The target is an NfeD-like C-terminal domain-containing protein from Actinomycetes.

Target sequence: MARDASAVGRVGELVHPTRGADGPGEVKVRIRGASEIYLAWSEEPLPAGTAVLVVESRGARTVDVVPWSSPLPD

Starting nanobody, numbered sequentially along the chain: QLQLVESGGGLVQPGGSLRLSCAASGFTFSSFTMAWVRQPHGKGLEYIAIIRSGGNRTYYSDSVKGRFTISRDNAKNTLYLQMNSLKPEDTAMYYCARLASYKTGTGNYKGQGTQVTVSS

Predicted structure:
């Protein structure tokens, strides 16, 4: 499973909603100064605009995400 | 009141092991996805491991996969991180975190942390 330039560990924002098990949404993540868009799966349906953490890559620009509604303090 | 209290950090030699614990109180622990995150000195927070509420699905960052194991005991309201094959780059403050839930409108919470230092 290729993970180069992976979004894993990054916070992004959903630009299209997820539908839980019924289908992916899309997450925008900033990588090396550019915005990249991945298909995003989550356990719960999440609306567009939701901040999410990318927790795993499935390959083929598809990731798993969890809600991350605010950053953890430094 | 909501508390997450980490313990088990310390100084360890490279190749060594530590087990971190996080005691949770003030919320229904079994209902939340939990995580360990870490912050090396002078750097940002890095996600390292996540475990779903039922304990049946876990995720690991590439930096720790195969070396660290996250687990939970919902009866004891406790989150664990078993860290094996420790490296100097694992040196960081380690935080237990309760992850945000969109359904309940809750944000992320983290504890005060426990220091892990891996050095000769």
């Amino acid at each position: 499973m290729a993970r180069d330039a992976s979004a894993v560990g990054r916070v992004g924002e959903l630009v299209h909603p997820t539908r839980g098990a019924d289908g992916p949404g899309e997450v925008k993540v900033r990588i090396r100064g550019a915005s990249e868009i991945y298909l995003a799966w989550s356990e719960e349906p999440l609306p567009a605009g939701t901040a999410v953490l990318v927790v795993e890559s499935r390959g083929a620009r598809t990731v798993d995400v969890v809600p991350w509604s605010s950053p953890l303090p430094d | 009141q909501l508390q997450l209290v980490e313990s088990g950090g310390g100084l360890v030699q490279p190749g060594g092991s530590l087990r971190l614990s996080c005691a949770a109180s003030g919320f229904t622990f079994s209902s939340f996805t939990m995580a360990w995150v870490r912050q090396p000195h002078g750097k940002g927070l890095e996600y390292i491991a996540i475990i779903r509420s039922g304990g049946n699905r876990t995720y690991y960052s590439d930096s720790v996969k195969g070396r660290f194991t996250i687990s939970r005991d919902n009866a004891k309201n406790t989150l664990y991180l078993q860290m094996n094959s420790l490296k100097p780059e694992d040196t960081a403050m380690y935080y237990c975190a309760r992850l945000a839930s969109y359904k309940t409108g809750t944000g992320n919470y983290k504890g005060q942390g426990t220091q892990v230092t891996v050095s000769s």

Every structure and outcome described here comes from computational prediction, and none has been measured.

Trial 1 makes the change L99N near the start of the binder's CDR3, where Leu99 packs against target Trp68. The result is a predicted loss, and the starting sequence remains the working design. The variant cannot be placed on the target with confidence, so its contacts are unknown. In this background, a smaller, polar side chain may fail to make up for the leucine's hydrophobic contact with the indole ring.

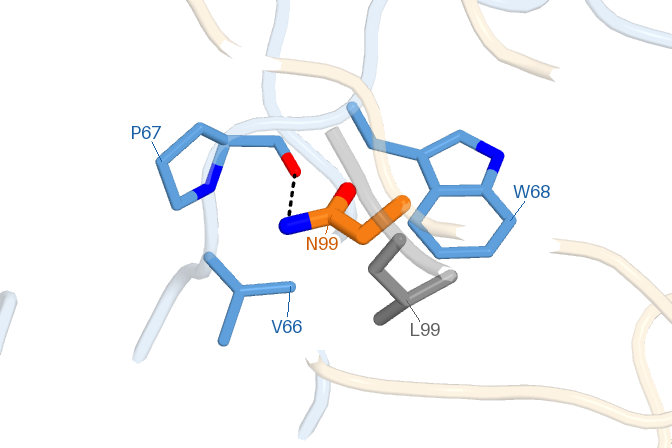
L99N is shown with the old side chain in gray, the new one in orange and target Val66, Pro67 and Trp68 in blue. Throughout, dashed lines are the polar contacts of just the one model drawn; the text counts only contacts that most of the models share.

In trial 2, I50W puts a large aromatic ring at the edge of CDR2, where binder Ile50 rests on Val55 in a target strand. This also gives a predicted loss, and isoleucine stays. No reliable binding mode emerges for the variant. A plausible reading is that tryptophan is too bulky for the space between the nanobody and the target's strands.

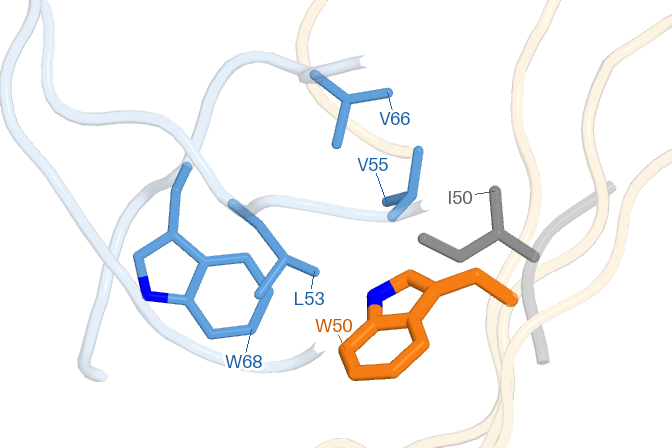
I50W is shown with target Leu53, Val55, Val66 and Trp68.

Trial 3 tests Y102W in CDR3, where binder Tyr102 lies against the target loop residues Leu46 and Pro47. A predicted loss follows, and the change is dropped. The modelled complex is too uncertain to assign contacts to the tryptophan. Aromatic rings generally pack well on proline, so the difficulty may lie in the size or shape of the fused ring system.

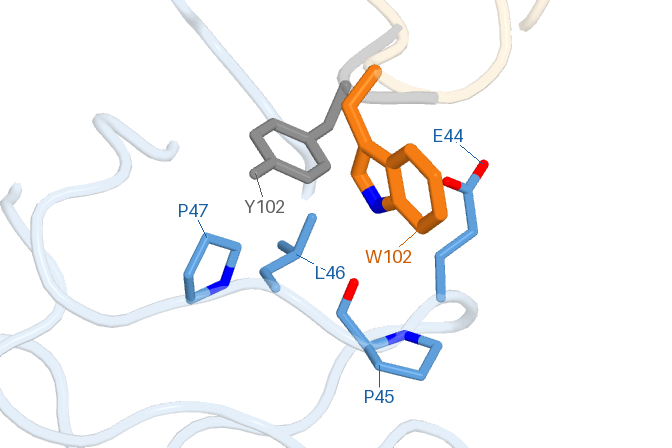
Y102W is laid onto the earlier design's pose, beside target Glu44, Pro45, Leu46 and Pro47.

Trial 4 introduces R52L in CDR2, replacing an arginine that both packs against target Glu43 and forms a salt bridge with it. The change brings a predicted gain and enters the working design. Leu52 still touches Glu43, although the charge pairing is gone. Exposed salt bridges often return little once the costs of shedding water and ordering a long side chain are paid, and leucine may supply the packing more cheaply.

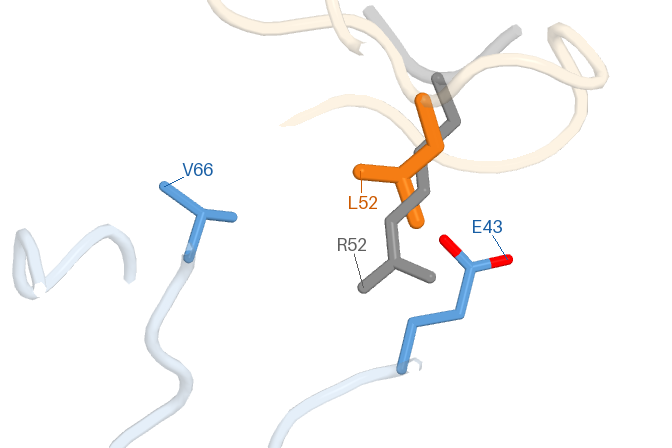
R52L is shown with target Glu43 and Val66.

In trial 5, I50E places a carboxylate where binder Ile50 meets target Val55. The predicted loss is large, and the working design keeps its isoleucine. The variant has no dependable placement on the target. Glutamate would probably have to give up water against a nonpolar surface, with no opposite charge there to compensate.

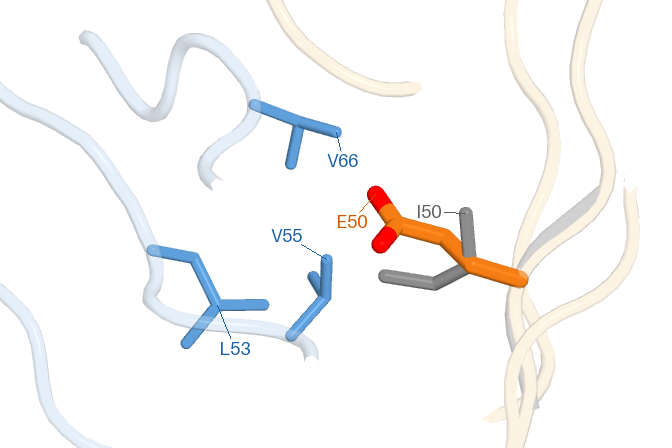
I50E is laid onto the earlier design's pose, beside target Leu53, Val55 and Val66.

Trial 6 makes the change Y59L in the strand that follows the binder's CDR2 loop, where Tyr59 spans target Val55, Glu56 and Asp64. A large predicted loss results, so tyrosine is retained. The leucine's contacts cannot be read from the uncertain model. Tyrosine plausibly suits this mixed patch because it offers a broad ring to the valine and a polar tip compatible with the acidic residues, whereas leucine is shorter and wholly nonpolar.

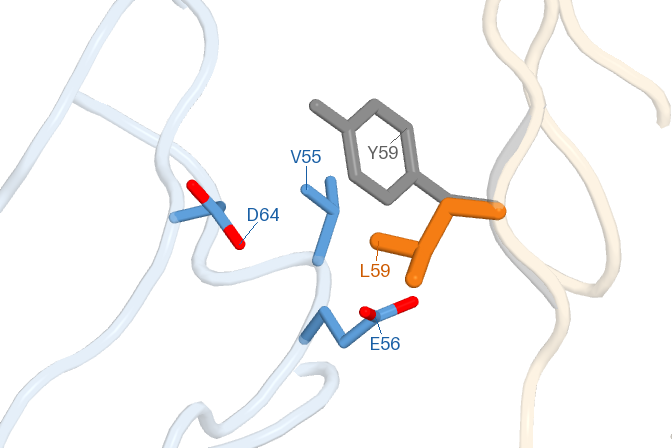
Y59L is laid onto the earlier design's pose, beside target Val55, Glu56 and Asp64.

Trial 7 tries L52I, exchanging the binder leucine that touches target Glu43 for its isomer. The prediction is essentially unchanged, and Leu52 stays. Isoleucine makes the same contact with Glu43, which suggests that a medium-sized aliphatic group serves here wherever it branches.

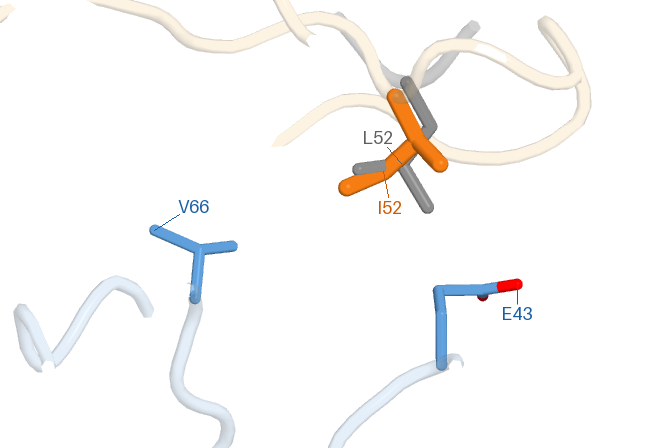
L52I is shown with target Glu43 and Val66.

In trial 8, I50T puts a smaller, hydroxyl-bearing residue in place of the binder isoleucine that lies on target Val55. Neither a gain nor a loss is predicted, and the change is not carried forward. Thr50 keeps the Val55 contact. Elsewhere, binder Tyr47 reaches target Val8, and binder Lys65 forms a salt bridge with target Glu56, without evident net benefit. Threonine is compact, uncharged and β-branched like isoleucine, which may explain why it is tolerated where tryptophan and glutamate are not.

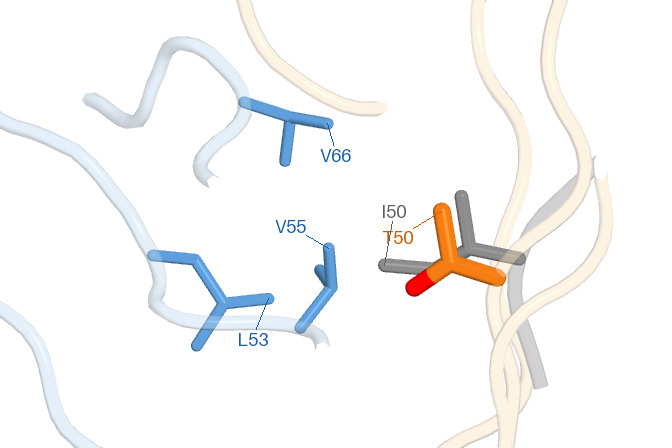
I50T is shown with target Leu53, Val55 and Val66.

Trial 9, Y102F, removes the hydroxyl from the binder ring that sits against target Leu46 and Pro47. The variant is predicted to be about level with the working design, which keeps tyrosine. Phe102 holds both contacts, while binder Lys110 loses its packing on target Pro73 and its hydrogen bond to that residue's backbone. Taken with Y102W, this suggests that a single six-membered ring fits the site and that the hydroxyl adds little.

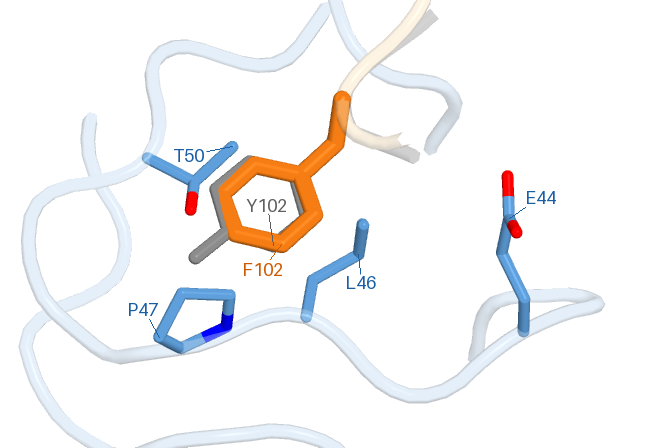
Y102F is shown with target Glu44, Leu46, Pro47 and Thr50.

Trial 10 makes the change A100N in CDR3, where binder Ala100 nestles against target Pro67, Trp68 and Ser69. The outcome is a predicted loss, and alanine is kept. Asn100 makes a hydrogen bond to Ser69 but gives up the alanine's packing, and binder Lys110 again loses its hold on target Pro73. The close fit of a small residue against this loop appears to be worth more than the added polar contact.

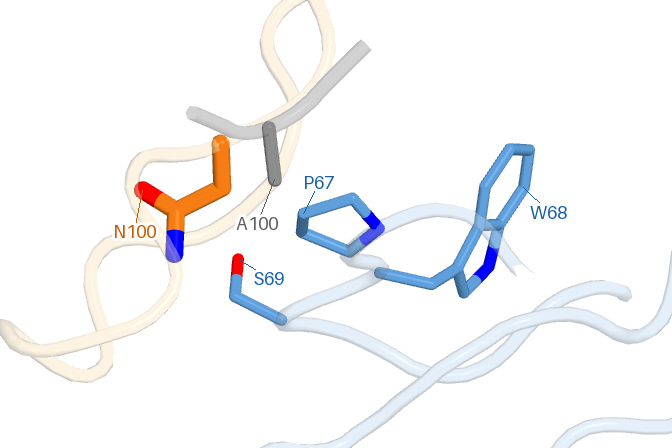
A100N is shown with target Pro67, Trp68 and Ser69.

In trial 11, T33Y enlarges a CDR1 residue, binder Thr33, that has no consistent contact with the target. A large predicted gain follows, and Tyr33 joins Leu52 in the working design. The new ring packs against target Val66 and Pro67. It probably spans a gap that threonine cannot, covering more of the target's nonpolar strand surface.

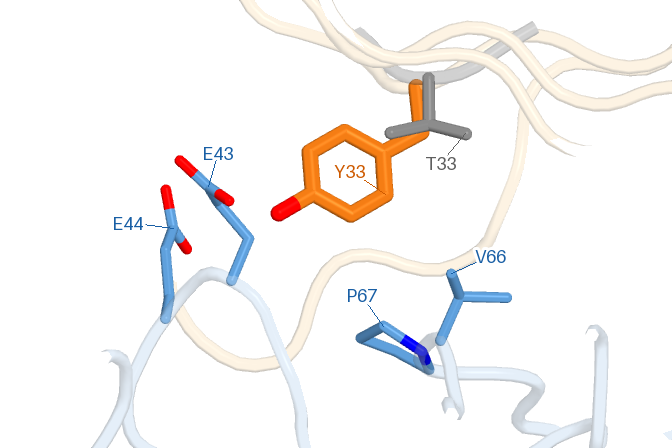
T33Y is shown with target Glu43, Glu44, Val66 and Pro67.

Trial 12 tests Y33N, substituting a short amide for the binder ring that now lies on target Val66 and Pro67. This produces a predicted loss, so Tyr33 remains. Asn33 only grazes Pro67, and binder Ile50 comes away from target Val55. With both threonine and asparagine faring worse than tyrosine, the position seems to reward reach and a broad packing face.

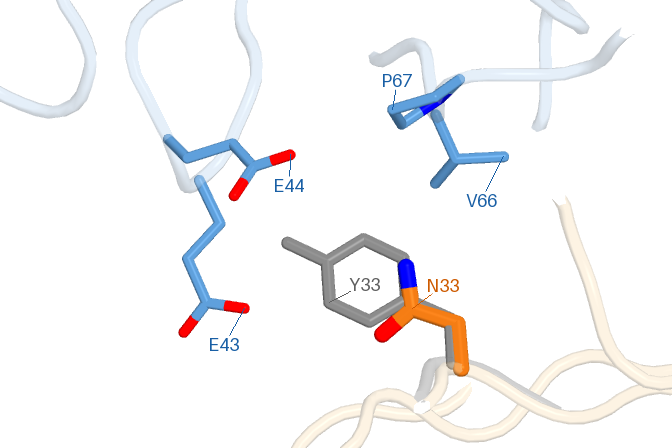
Y33N is shown with target Glu43, Glu44, Val66 and Pro67.

Trial 13 applies L99N to the current working design, in which binder Leu99 still packs against target Trp68. This time the change yields a predicted gain and is adopted. Asn99 keeps the contact with Trp68 and adds a hydrogen bond to the backbone of target Pro67. Binder Ala35 and Val37 also come to rest on Trp68, and binder Ile50 on target Val66, which suggests a closer seating of the nanobody. The background differs from that of trial 1 by both R52L and T33Y. These may steady the interface enough for the amide to find its backbone partner, but the trials do not separate their contributions to the reversal.

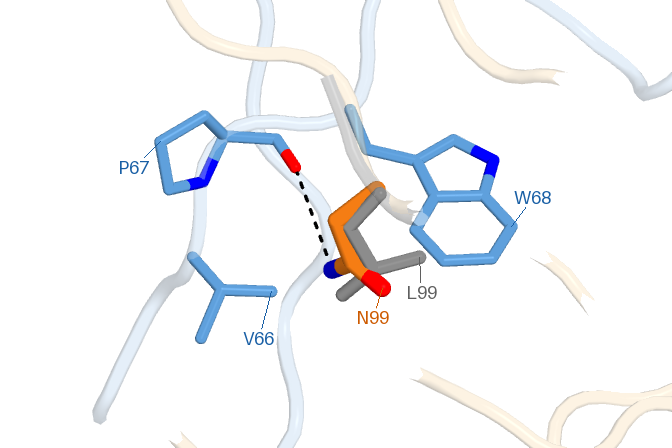
L99N is shown with target Val66, Pro67 and Trp68.

In trial 14, N108A removes an amide near the end of CDR3. Binder Asn108 packs against target Trp68 and is hydrogen-bonded to target Ser69 through both backbone and side-chain groups. The change causes a large predicted loss and is set aside. Ala108 merely brushes target Ser69, Ser70 and Pro71, and binder Ala100 loses contact with target Pro67. The asparagine probably fastens CDR3 to this target loop, so that removing it loosens nearby packing as well.

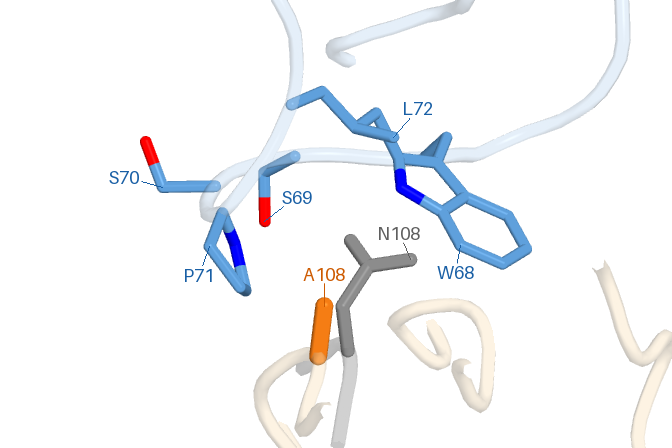
N108A is shown with target Trp68, Ser69, Ser70, Pro71 and Leu72.

Trial 15 introduces A35L in the binder strand after CDR1, where Ala35 touches target Trp68. A loss is predicted, and alanine stays. Leu35 still meets Trp68, but binder Val37 no longer does, and binder Tyr33 and Ala100 both part from target Pro67. The contacts of binder Tyr47 with target Val8 and of binder Lys65 with target Glu56 appear, as in trial 8, but do not compensate. The larger side chain likely acts as a wedge, holding its neighbors off Pro67 and Trp68.

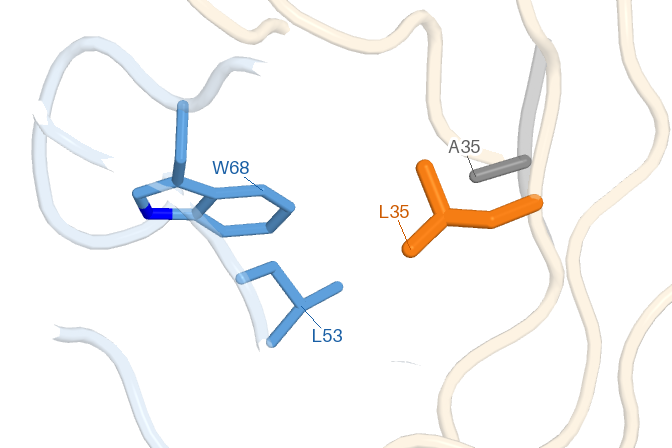
A35L is shown with target Leu53 and Trp68.

Trial 16 makes the change N56S in the CDR2 loop, where binder Asn56 has no lasting contact with the target. The prediction shows no appreciable difference, and the working design is left as it is. Ser56 likewise finds no steady partner, as expected for a position outside the interface. Binder Leu45 picks up a contact with target Pro73, which has no obvious link to the change.

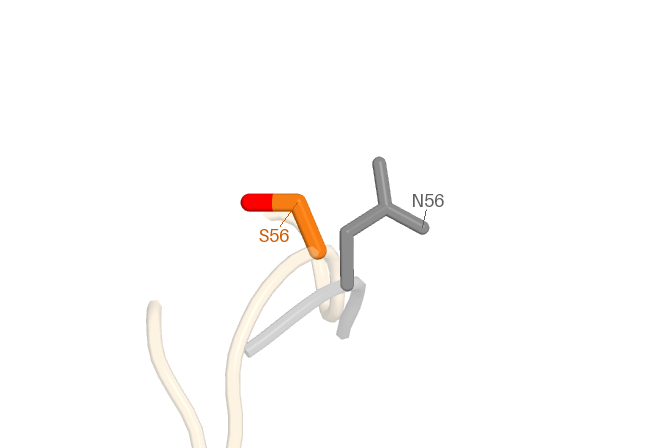
N56S is shown with no target residue close enough to be drawn.

The best design overall is the working design from trial 13, which carries T33Y, R52L and L99N. It shows a large predicted gain over the starting nanobody, and its interface is modelled with confidence.

Final sequence: QLQLVESGGGLVQPGGSLRLSCAASGFTFSSFYMAWVRQPHGKGLEYIAIILSGGNRTYYSDSVKGRFTISRDNAKNTLYLQMNSLKPEDTAMYYCARNASYKTGTGNYKGQGTQVTVSS

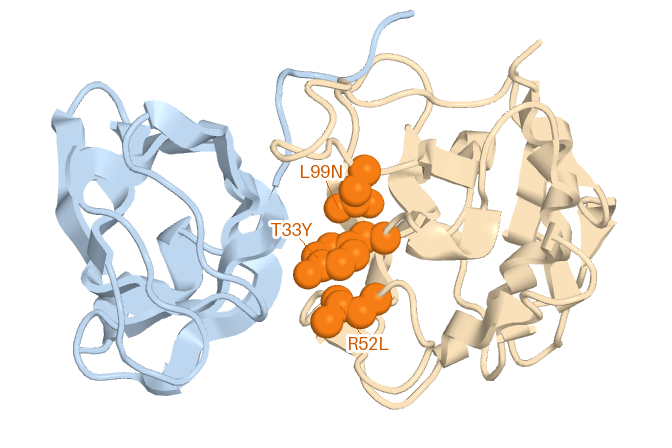
The whole final complex is shown with the target in pale blue, the binder in pale orange and the side chains that differ from the start as orange spheres.

The predictions favor a binder that fits closely around the target segment from Val66 to Ser69. Target Trp68 is the center of this site, surrounded by binder Ala35, Val37, Ile50, Asn99, Ala100 and Asn108. Small side chains are preferred at binder positions 35 and 100, and a large aromatic one at 33, where tyrosine covers target Val66 and Pro67. Asparagine is favored at 108 for its hydrogen bonds to target Ser69. It is also favored at 99, where it reaches the backbone of target Pro67, although that advantage is seen only in the design that already has Tyr33 and Leu52.

Around this center, the modelled interface uses binder Tyr59 across target Val55, Glu56 and Asp64, and tyrosine or phenylalanine at 102 against target Leu46 and Pro47. Binder position 50 takes a compact, uncharged residue such as isoleucine or threonine, and position 52 takes leucine or isoleucine against target Glu43. Binder Tyr47 packs against target Leu53 and Val55 and hydrogen-bonds to the Val55 backbone, and binder Leu45 meets target Leu72, but no trial varies either position.

The predictions argue against extra bulk at binder positions 35 and 100, tryptophan at 50 or 102, and short polar residues at 33. They weigh most heavily against glutamate at 50, leucine at 59 and alanine at 108. Salt bridges to the target's acidic residues bring no evident advantage in these variants, and predicted binding appears to depend more on close packing and well-placed neutral hydrogen bonds.